# A minibinder against a DUF559 domain-containing protein from Novosphingobium

Target sequence: MTERKTLGVSKADAPKADARSSFNVTGARLERLKERARDQRRNPTEAQEALWAELSGSKLGGVKFTRQAVVGSAIVDFACPSRWIVVSLSTADANPEVETLQDKKLSDVGIRVLRFSEEAVLGDRESVMKTIVSEINKPFDKRSARSQFAPRMESAEG

Starting binder, the first template: MSEEERERRERMQRWFDFMVEELREHVREHGGDSLAQLNFAIGMRIMLMRAGFPKEDIELMTEGLNLNWEVYKRRWERRERRRRGRR

Both the structures and the binding effects described here are computed predictions, judged at the interface between the two chains; none has been measured.

## Helices 1 and 2: Phe149, Arg20 and the Val109 surface

The first candidate carries the mutations M12L, L38I and G64Y. In the template, binder Met12 packs against target Phe149, Leu38 sits on target Val71, Pro81 and Trp84, and Gly64 only grazes Phe149. My guess is that M12L, L38I and G64Y together weaken binding greatly, so the template stays. The model settles on no reliable placement, leaving the new contacts unreadable. Tyrosine is far bulkier than glycine and may crowd Phe149, but the three mutations cannot be separated.

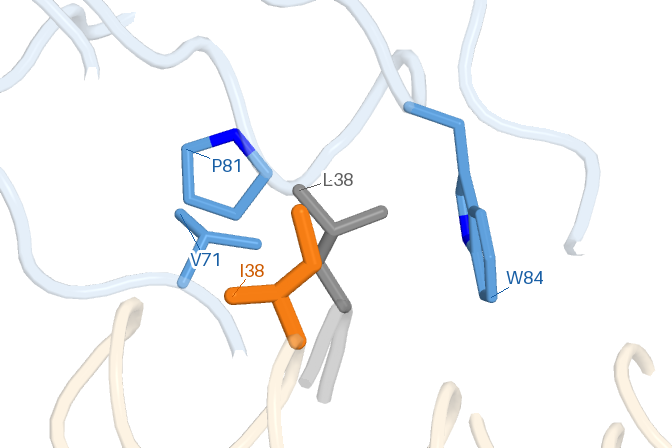
Close-up of L38I with target residues Val71, Pro81 and Trp84; the old side chain is gray, the new one orange and the target blue. Each close-up shows one of several predicted models, with close polar atoms joined by dashes; the text counts only contacts that most of the models share.

The next candidate combines Q13F, E22D and L60N. Binder Gln13 brushes target Phe149, Glu22 forms a salt bridge with target Arg20, and Leu60 packs on Phe149. Given Q13F, E22D and L60N, the model would expect binding that is severely diminished, and the template is kept. Again the predicted pose is too uncertain to show what replaces these contacts. Aspartate is shorter than glutamate and may reach Arg20 less well, though any of the three could be responsible.

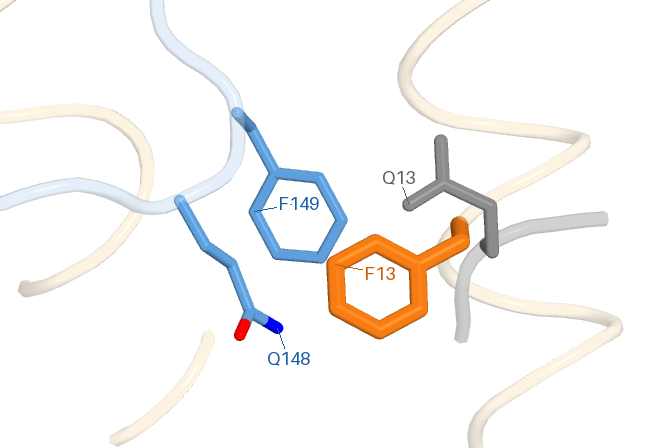
Close-up of Q13F, laid onto the earlier design's pose, with target residues Gln148 and Phe149.

E22K and I42H come next. Glu22 still pairs with target Arg20 in the template, while binder Ile42 packs on target Val109 and Ile111. The likely effect of E22K with I42H is that binding gets much weaker; neither mutation is carried forward. The new contacts cannot be read with confidence. Lysine would set a positive charge near the positive Arg20, which is a plausible cause, but I42H changes at the same time.

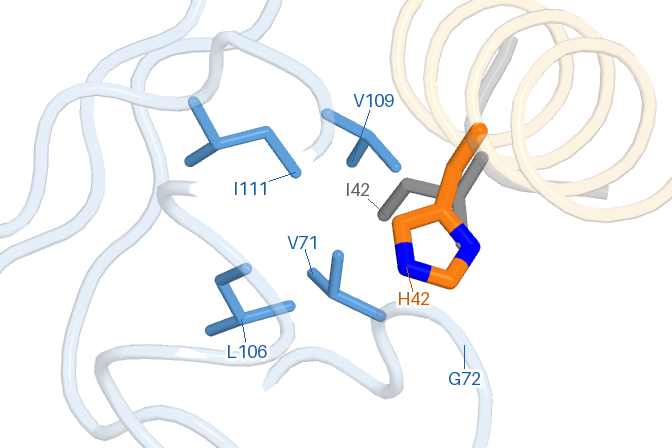
Close-up of I42H with target residues Val71, Gly72, Leu106, Val109 and Ile111.

## Around Ser22, Phe23 and Ser147

The following candidate has E7A and R50Y. Binder Glu7 has no lasting contact with the target, and Arg50 only skims target Ser22. My guess is that E7A and R50Y leave binding about unchanged, so the template remains as it was. Neither Ala7 nor Tyr50 holds a steady contact. Both positions appear to contribute little here, which would explain the small effect.

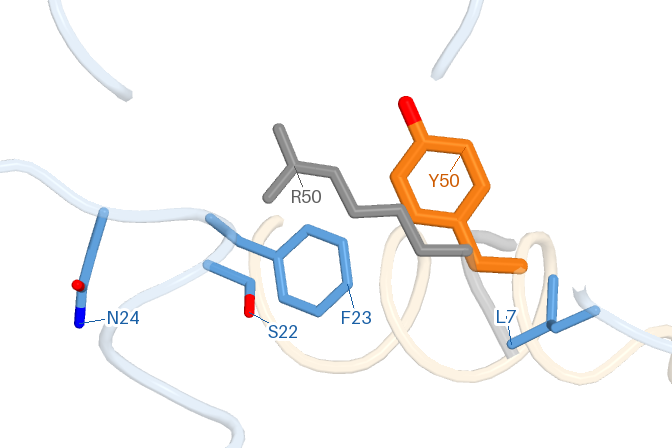
Close-up of R50Y with target residues Leu7, Ser22, Phe23 and Asn24.

S34A and L60E are then tried together. Binder Ser34 lightly touches target Pro81, and Leu60 packs on target Phe149. Given S34A and L60E, the model would expect binding that is improved, and both mutations enter the template. Ala34 now packs on Pro81. The Glu60 side chain hydrogen-bonds to the backbone of target Gln148, its own backbone bonds to Ser147, and it still packs on Phe149 as well as Ser147. Binder Arg9 also gains a hydrogen bond to Gln148. A polar, charged group probably suits this loop, but the gain belongs to the pair.

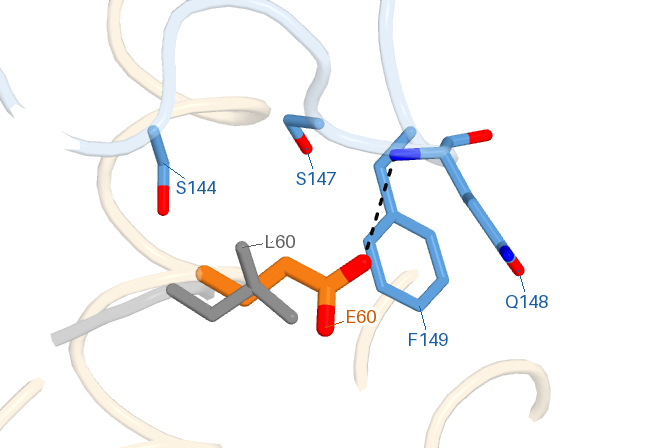
Close-up of L60E with target residues Ser144, Ser147, Gln148 and Phe149.

The next candidate tests M44Q and I46L on this new template. Binder Met44 packs on target Arg20, and Ile46 on target Phe23 and Val109. The likely effect of M44Q and I46L is that binding gets neither stronger nor weaker, and the template is retained. Gln44 loses its steady contact; Leu46 keeps Phe23 but not Val109. Leucine and isoleucine are similar in size and greasiness, which may be why the change at 46 is tolerated.

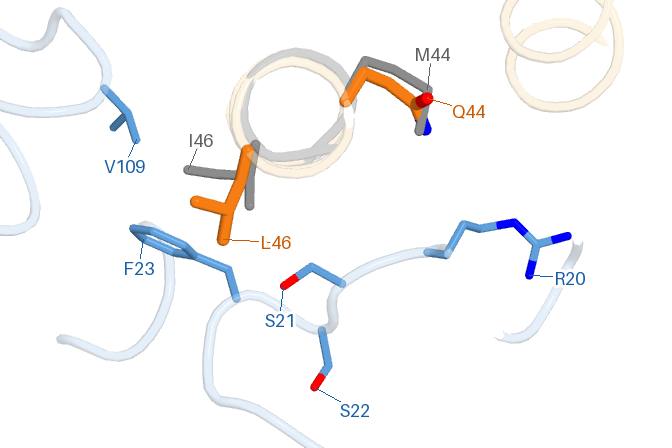
Close-up of I46L and M44Q with target residues Arg20, Ser21, Ser22, Phe23 and Val109.

## Trp15, Leu35 and the Phe149 loop

W15V, L38H and E63Y form the next set. The binder Trp15 side chain hydrogen-bonds to the backbone of target Asp13 and packs on Ala14 and Pro15. Leu38 covers target Val71, Pro81 and Trp84, while Glu63 grazes Ser144 and Ser147. My guess is that W15V, L38H and E63Y weaken binding drastically; the template holds. No dependable pose emerges. Valine is smaller than tryptophan and cannot make its side-chain hydrogen bond, one likely contributor among three.

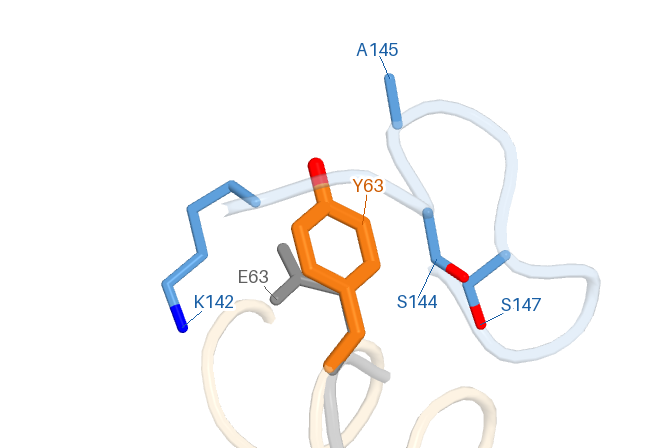
Close-up of E63Y, laid onto the earlier design's pose, with target residues Lys142, Ser144, Ala145 and Ser147.

The next candidate pairs L35E with E60R. Binder Leu35 packs on target Ala69 and Pro81; Glu60 makes the Ser147, Gln148 and Phe149 contacts described above. Given L35E and E60R, the model would expect binding that is diminished, so neither is kept. The binder shifts. Glu35 packs on Ala69 and Val70 and bonds to the Val70 backbone, while Arg60 packs on Ala145 and Phe149. Arg9 loses its bond to Gln148, and Gln13 leaves Phe149, though Asn39 gains packing on Val71. Losing the hydrogen bonds of Glu60 may outweigh the gains.

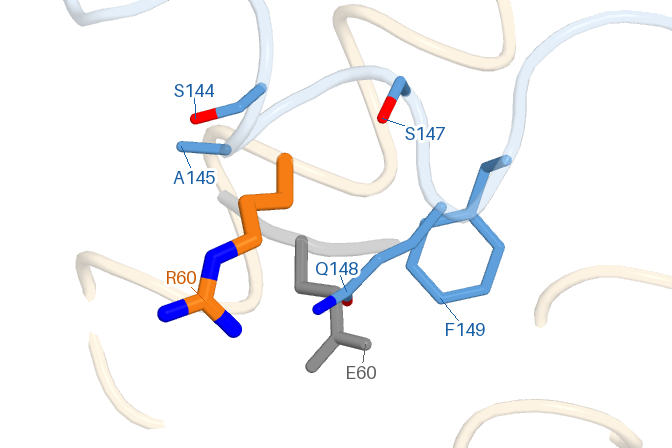
Close-up of E60R with target residues Ser144, Ala145, Ser147, Gln148 and Phe149.

Q13Y and N68S follow. Binder Gln13 packs on target Phe149, and the Asn68 side chain hydrogen-bonds to the Phe149 backbone while packing on Pro151. The likely effect of Q13Y and N68S is that binding gets much weaker, and the template is not updated. The modelled placement is unreliable. Serine is shorter than asparagine and may fail to reach the same backbone, but Q13Y could equally be at fault.

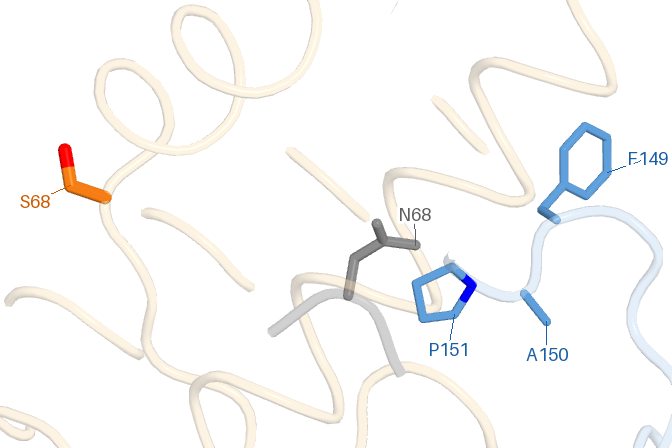
Close-up of N68S, laid onto the earlier design's pose, with target residues Phe149, Ala150 and Pro151.

The next candidate brings W15L and L35F. Trp15 holds the Asp13 backbone, Ala14 and Pro15 of the target, and Leu35 packs on target Ala69 and Pro81. My guess is that W15L with L35F weakens binding sharply, leaving the template in place. The contacts of Leu15 and Phe35 cannot be trusted. Leucine is greasy but has no side-chain hydrogen bond to offer Asp13, which may account for part of the loss.

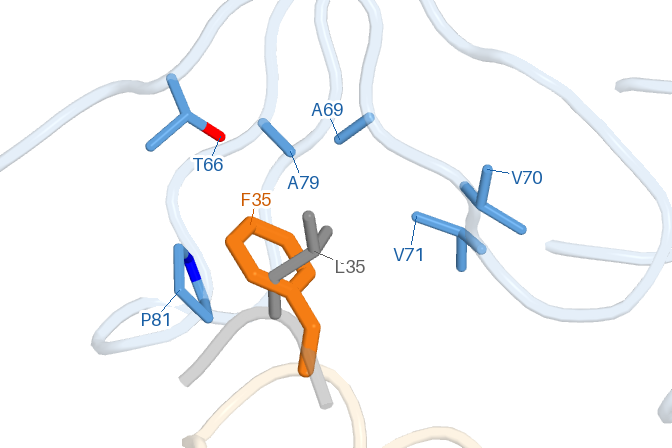
Close-up of L35F with target residues Thr66, Ala69, Val70, Val71, Ala79 and Pro81.

## Helix 2 and the Ala150–Met153 stretch

L38F, R50K and L67E are introduced together. Leu38 packs on target Val71, Pro81 and Trp84, Arg50 hydrogen-bonds to target Ser22, and binder Leu67 packs on target Ala150 and Pro151. Given L38F, R50K and L67E, the model would expect binding that is essentially unaltered, and the template stands. Phe38 keeps its partners and adds Ile111, but Lys50 and Glu67 only skim Ser22 and Ser82. As the pose shifts, Met47 reaches Pro15, Glu63 pairs with Arg146 and Asn66 bonds to the Pro81 backbone; Arg9 loses Gln148, and Asn68 loses Phe149 and Pro151. Gains and losses may cancel.

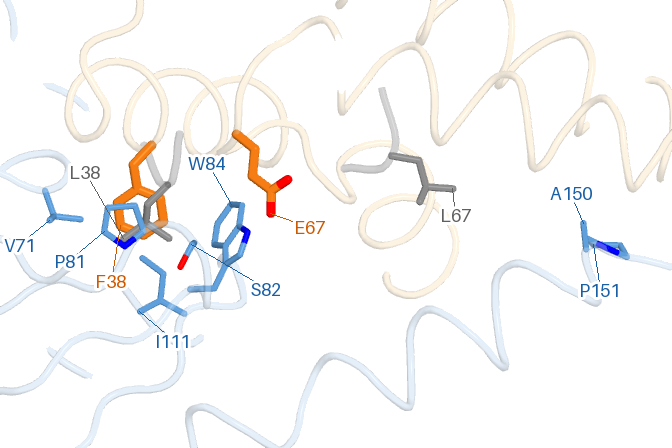
Close-up of L38F and L67E with target residues Val71, Pro81, Ser82, Trp84, Ile111, Ala150 and Pro151.

The next candidate has N39T, M44E and R45N. The binder Asn39 side chain bonds to the backbones of target Val70 and Gly72, and its own backbone bonds to Asn24. Met44 packs on target Arg20. Arg45 packs on Trp84 and Val109 and bonds to the Val109 backbone. The likely effect of N39T, M44E and R45N is that binding gets far weaker, so all three are dropped. No clear pose replaces the old one. Asparagine is much shorter than arginine and may not span to Val109, though the mutations are not isolated.

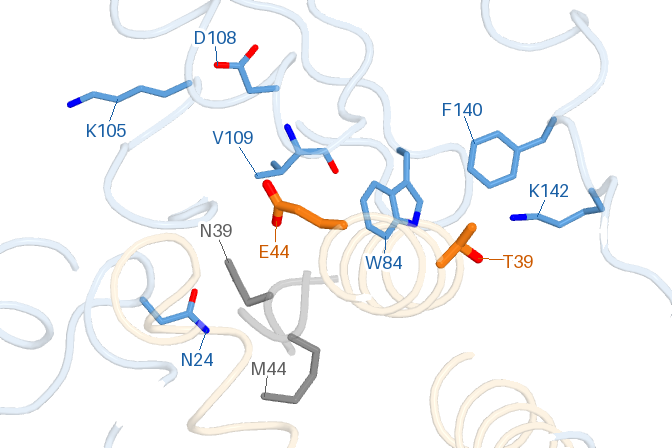
Close-up of N39T and M44E, laid onto the earlier design's pose, with target residues Asn24, Trp84, Lys105, Asp108, Val109, Phe140 and Lys142.

W15F and N68H are next. Trp15 bonds to the target Asp13 backbone and packs on Ala14 and Pro15; Asn68 bonds to the Phe149 backbone and packs on Pro151. My guess is that W15F and N68H weaken binding, and the template persists. His68 keeps both contacts, and Met47 gains Pro15. Phe15 packs on Asp13, Ala14 and Pro15 but makes no hydrogen bond. That missing bond is the most visible loss and a reasonable explanation.

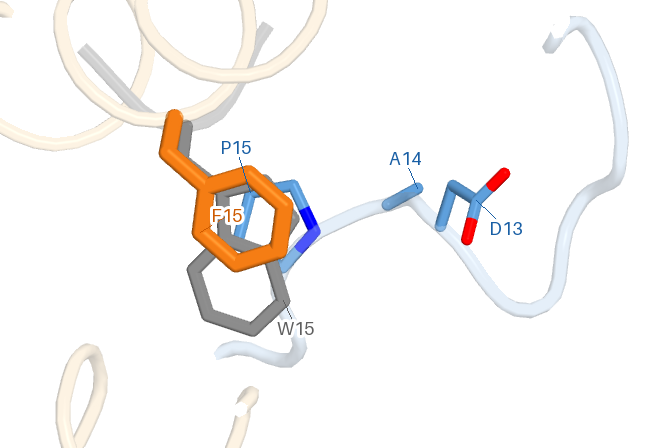
Close-up of W15F with target residues Asp13, Ala14 and Pro15.

The following candidate carries I46M and M49H. Binder Ile46 packs on target Phe23 and Val109, while Met49 grazes Asp108 and Val109. Given I46M and M49H, the model would expect binding that is diminished; the template is unchanged. Met46 keeps its partners, and His49 bonds to the Arg152 backbone and packs on Arg152 and Met153. However, the pose shifts, Arg9 loses Gln148, and Met12 and Gln13 both leave Phe149. Those losses probably outweigh the new histidine contacts.

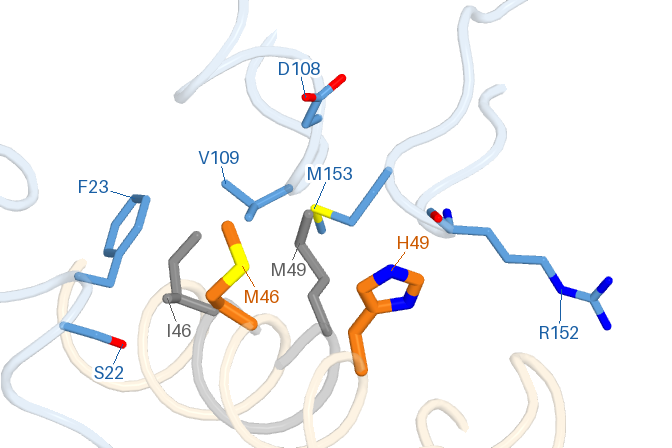
Close-up of I46M and M49H with target residues Ser22, Phe23, Asp108, Val109, Arg152 and Met153.

## From Asp13 to Met153

R14D and I42L are then combined. Binder Arg14 skims target Ser10 and Asp13, and Ile42 packs on target Phe23, Trp84, Val109 and Ile111. The likely effect of R14D and I42L is that binding gets weaker, and the template is kept. Asp14 gains a salt bridge with Lys16 and Leu42 retains every partner, though Arg50 loses its bond to Ser22. The contacts explain little of this; a negative charge near Asp13 may be unfavorable.

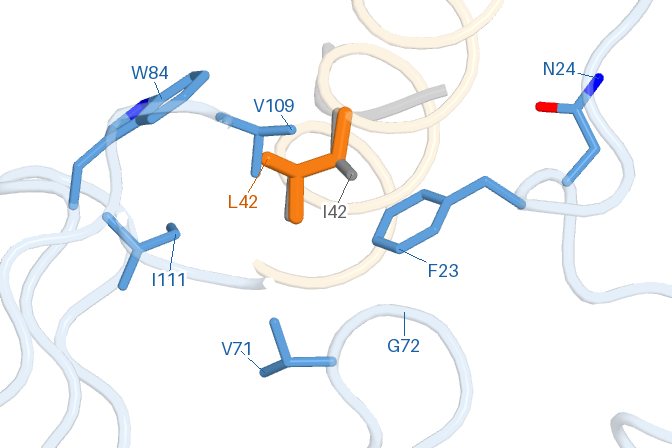
Close-up of I42L with target residues Phe23, Asn24, Val71, Gly72, Trp84, Val109 and Ile111.

The next candidate contains F16L, Q37Y and V71Y. Binder Phe16 packs on target Phe149, Gln37 has no steady contact, and Val71 packs on target Pro151 and Met153. My guess is that F16L, Q37Y and V71Y strengthen binding, and all three join the template. Leu16 and Tyr71 keep the old partners, and Tyr37 still has none. Arg9 loses its bond to Gln148, Glu60 its packing on Ser147, and Met61 its contact with Phe149. The contact changes do not explain the gain; the larger Tyr71 ring may cover Pro151 and Met153 better.

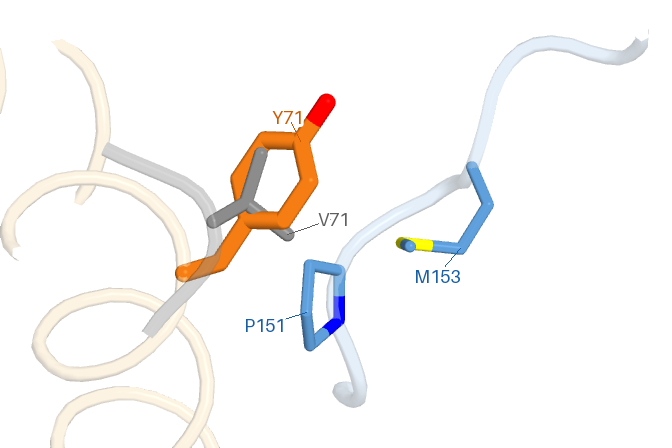
Close-up of V71Y with target residues Pro151 and Met153.

E4G, M49V and R50Q are tested on that template. Binder Glu4 touches nothing steadily, Met49 skims target Asp108, and Arg50 skims target Ser22. Given E4G, M49V and R50Q, the model would expect binding that is heavily diminished, so none is retained. Gly4 and Val49 have no steady contact, Gln50 skims Ala19, and Arg9 regains its bond to Gln148. So large a drop is not explained by these contacts. Glycine generally disfavors helices, so E4G may loosen helix 1.

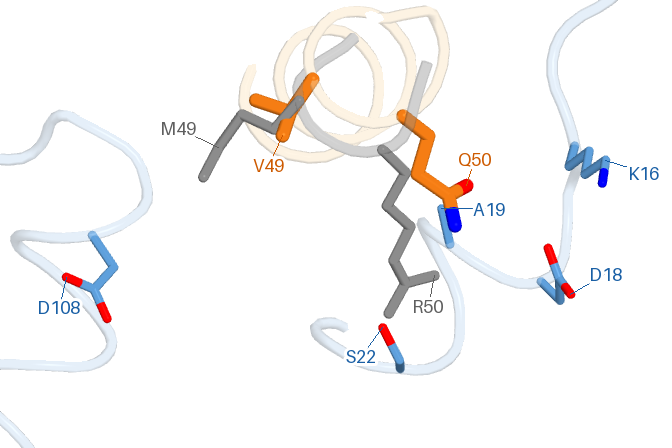
Close-up of R50Q and M49V with target residues Lys16, Asp18, Ala19, Ser22 and Asp108.

## The final template

The best design overall carries S34A, L60E, F16L, Q37Y and V71Y, and is predicted to bind far more strongly than the starting binder.

Final binder sequence: MSEEERERRERMQRWLDFMVEELREHVREHGGDALAYLNFAIGMRIMLMRAGFPKEDIEEMTEGLNLNWEYYKRRWERRERRRRGRR

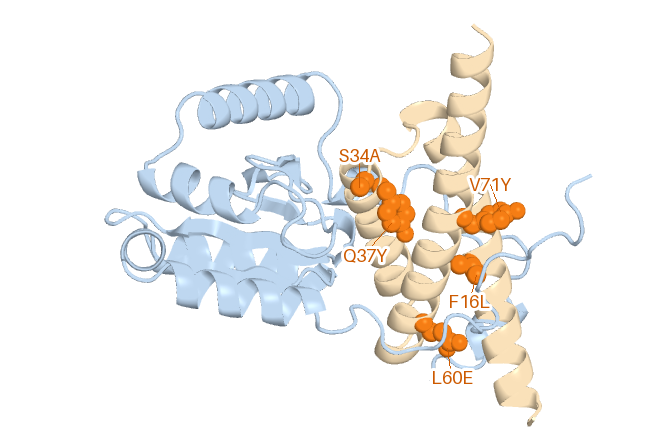
The whole final complex, with the target pale blue, the binder pale orange and the side chains that differ from the start shown as orange spheres.

## What this target wants from a binder

The predictions favor a greasy helix 2. Leu35, Leu38 and Ile42 cover target Ala69, Val71, Pro81, Trp84, Val109 and Ile111. Phenylalanine may be tolerated at 38, but polar or charged replacements at these three positions appear only in losing combinations. Asn39 and Arg45 add side-chain bonds to the target backbone and are best kept.

On helix 1, position 15 favors tryptophan, which both packs and hydrogen-bonds near Asp13. Valine, leucine and phenylalanine all appear in weaker candidates, though never alone. Aromatic residues at 13 are also best avoided, with the same doubt.

On helix 3, glutamate at 60 and tyrosine at 71 belong to the improved sets, while asparagine or arginine at 60 does not. Asn68 is worth keeping for its bond to the Phe149 backbone. Position 50 seems more forgiving, since tyrosine and lysine there accompany little change.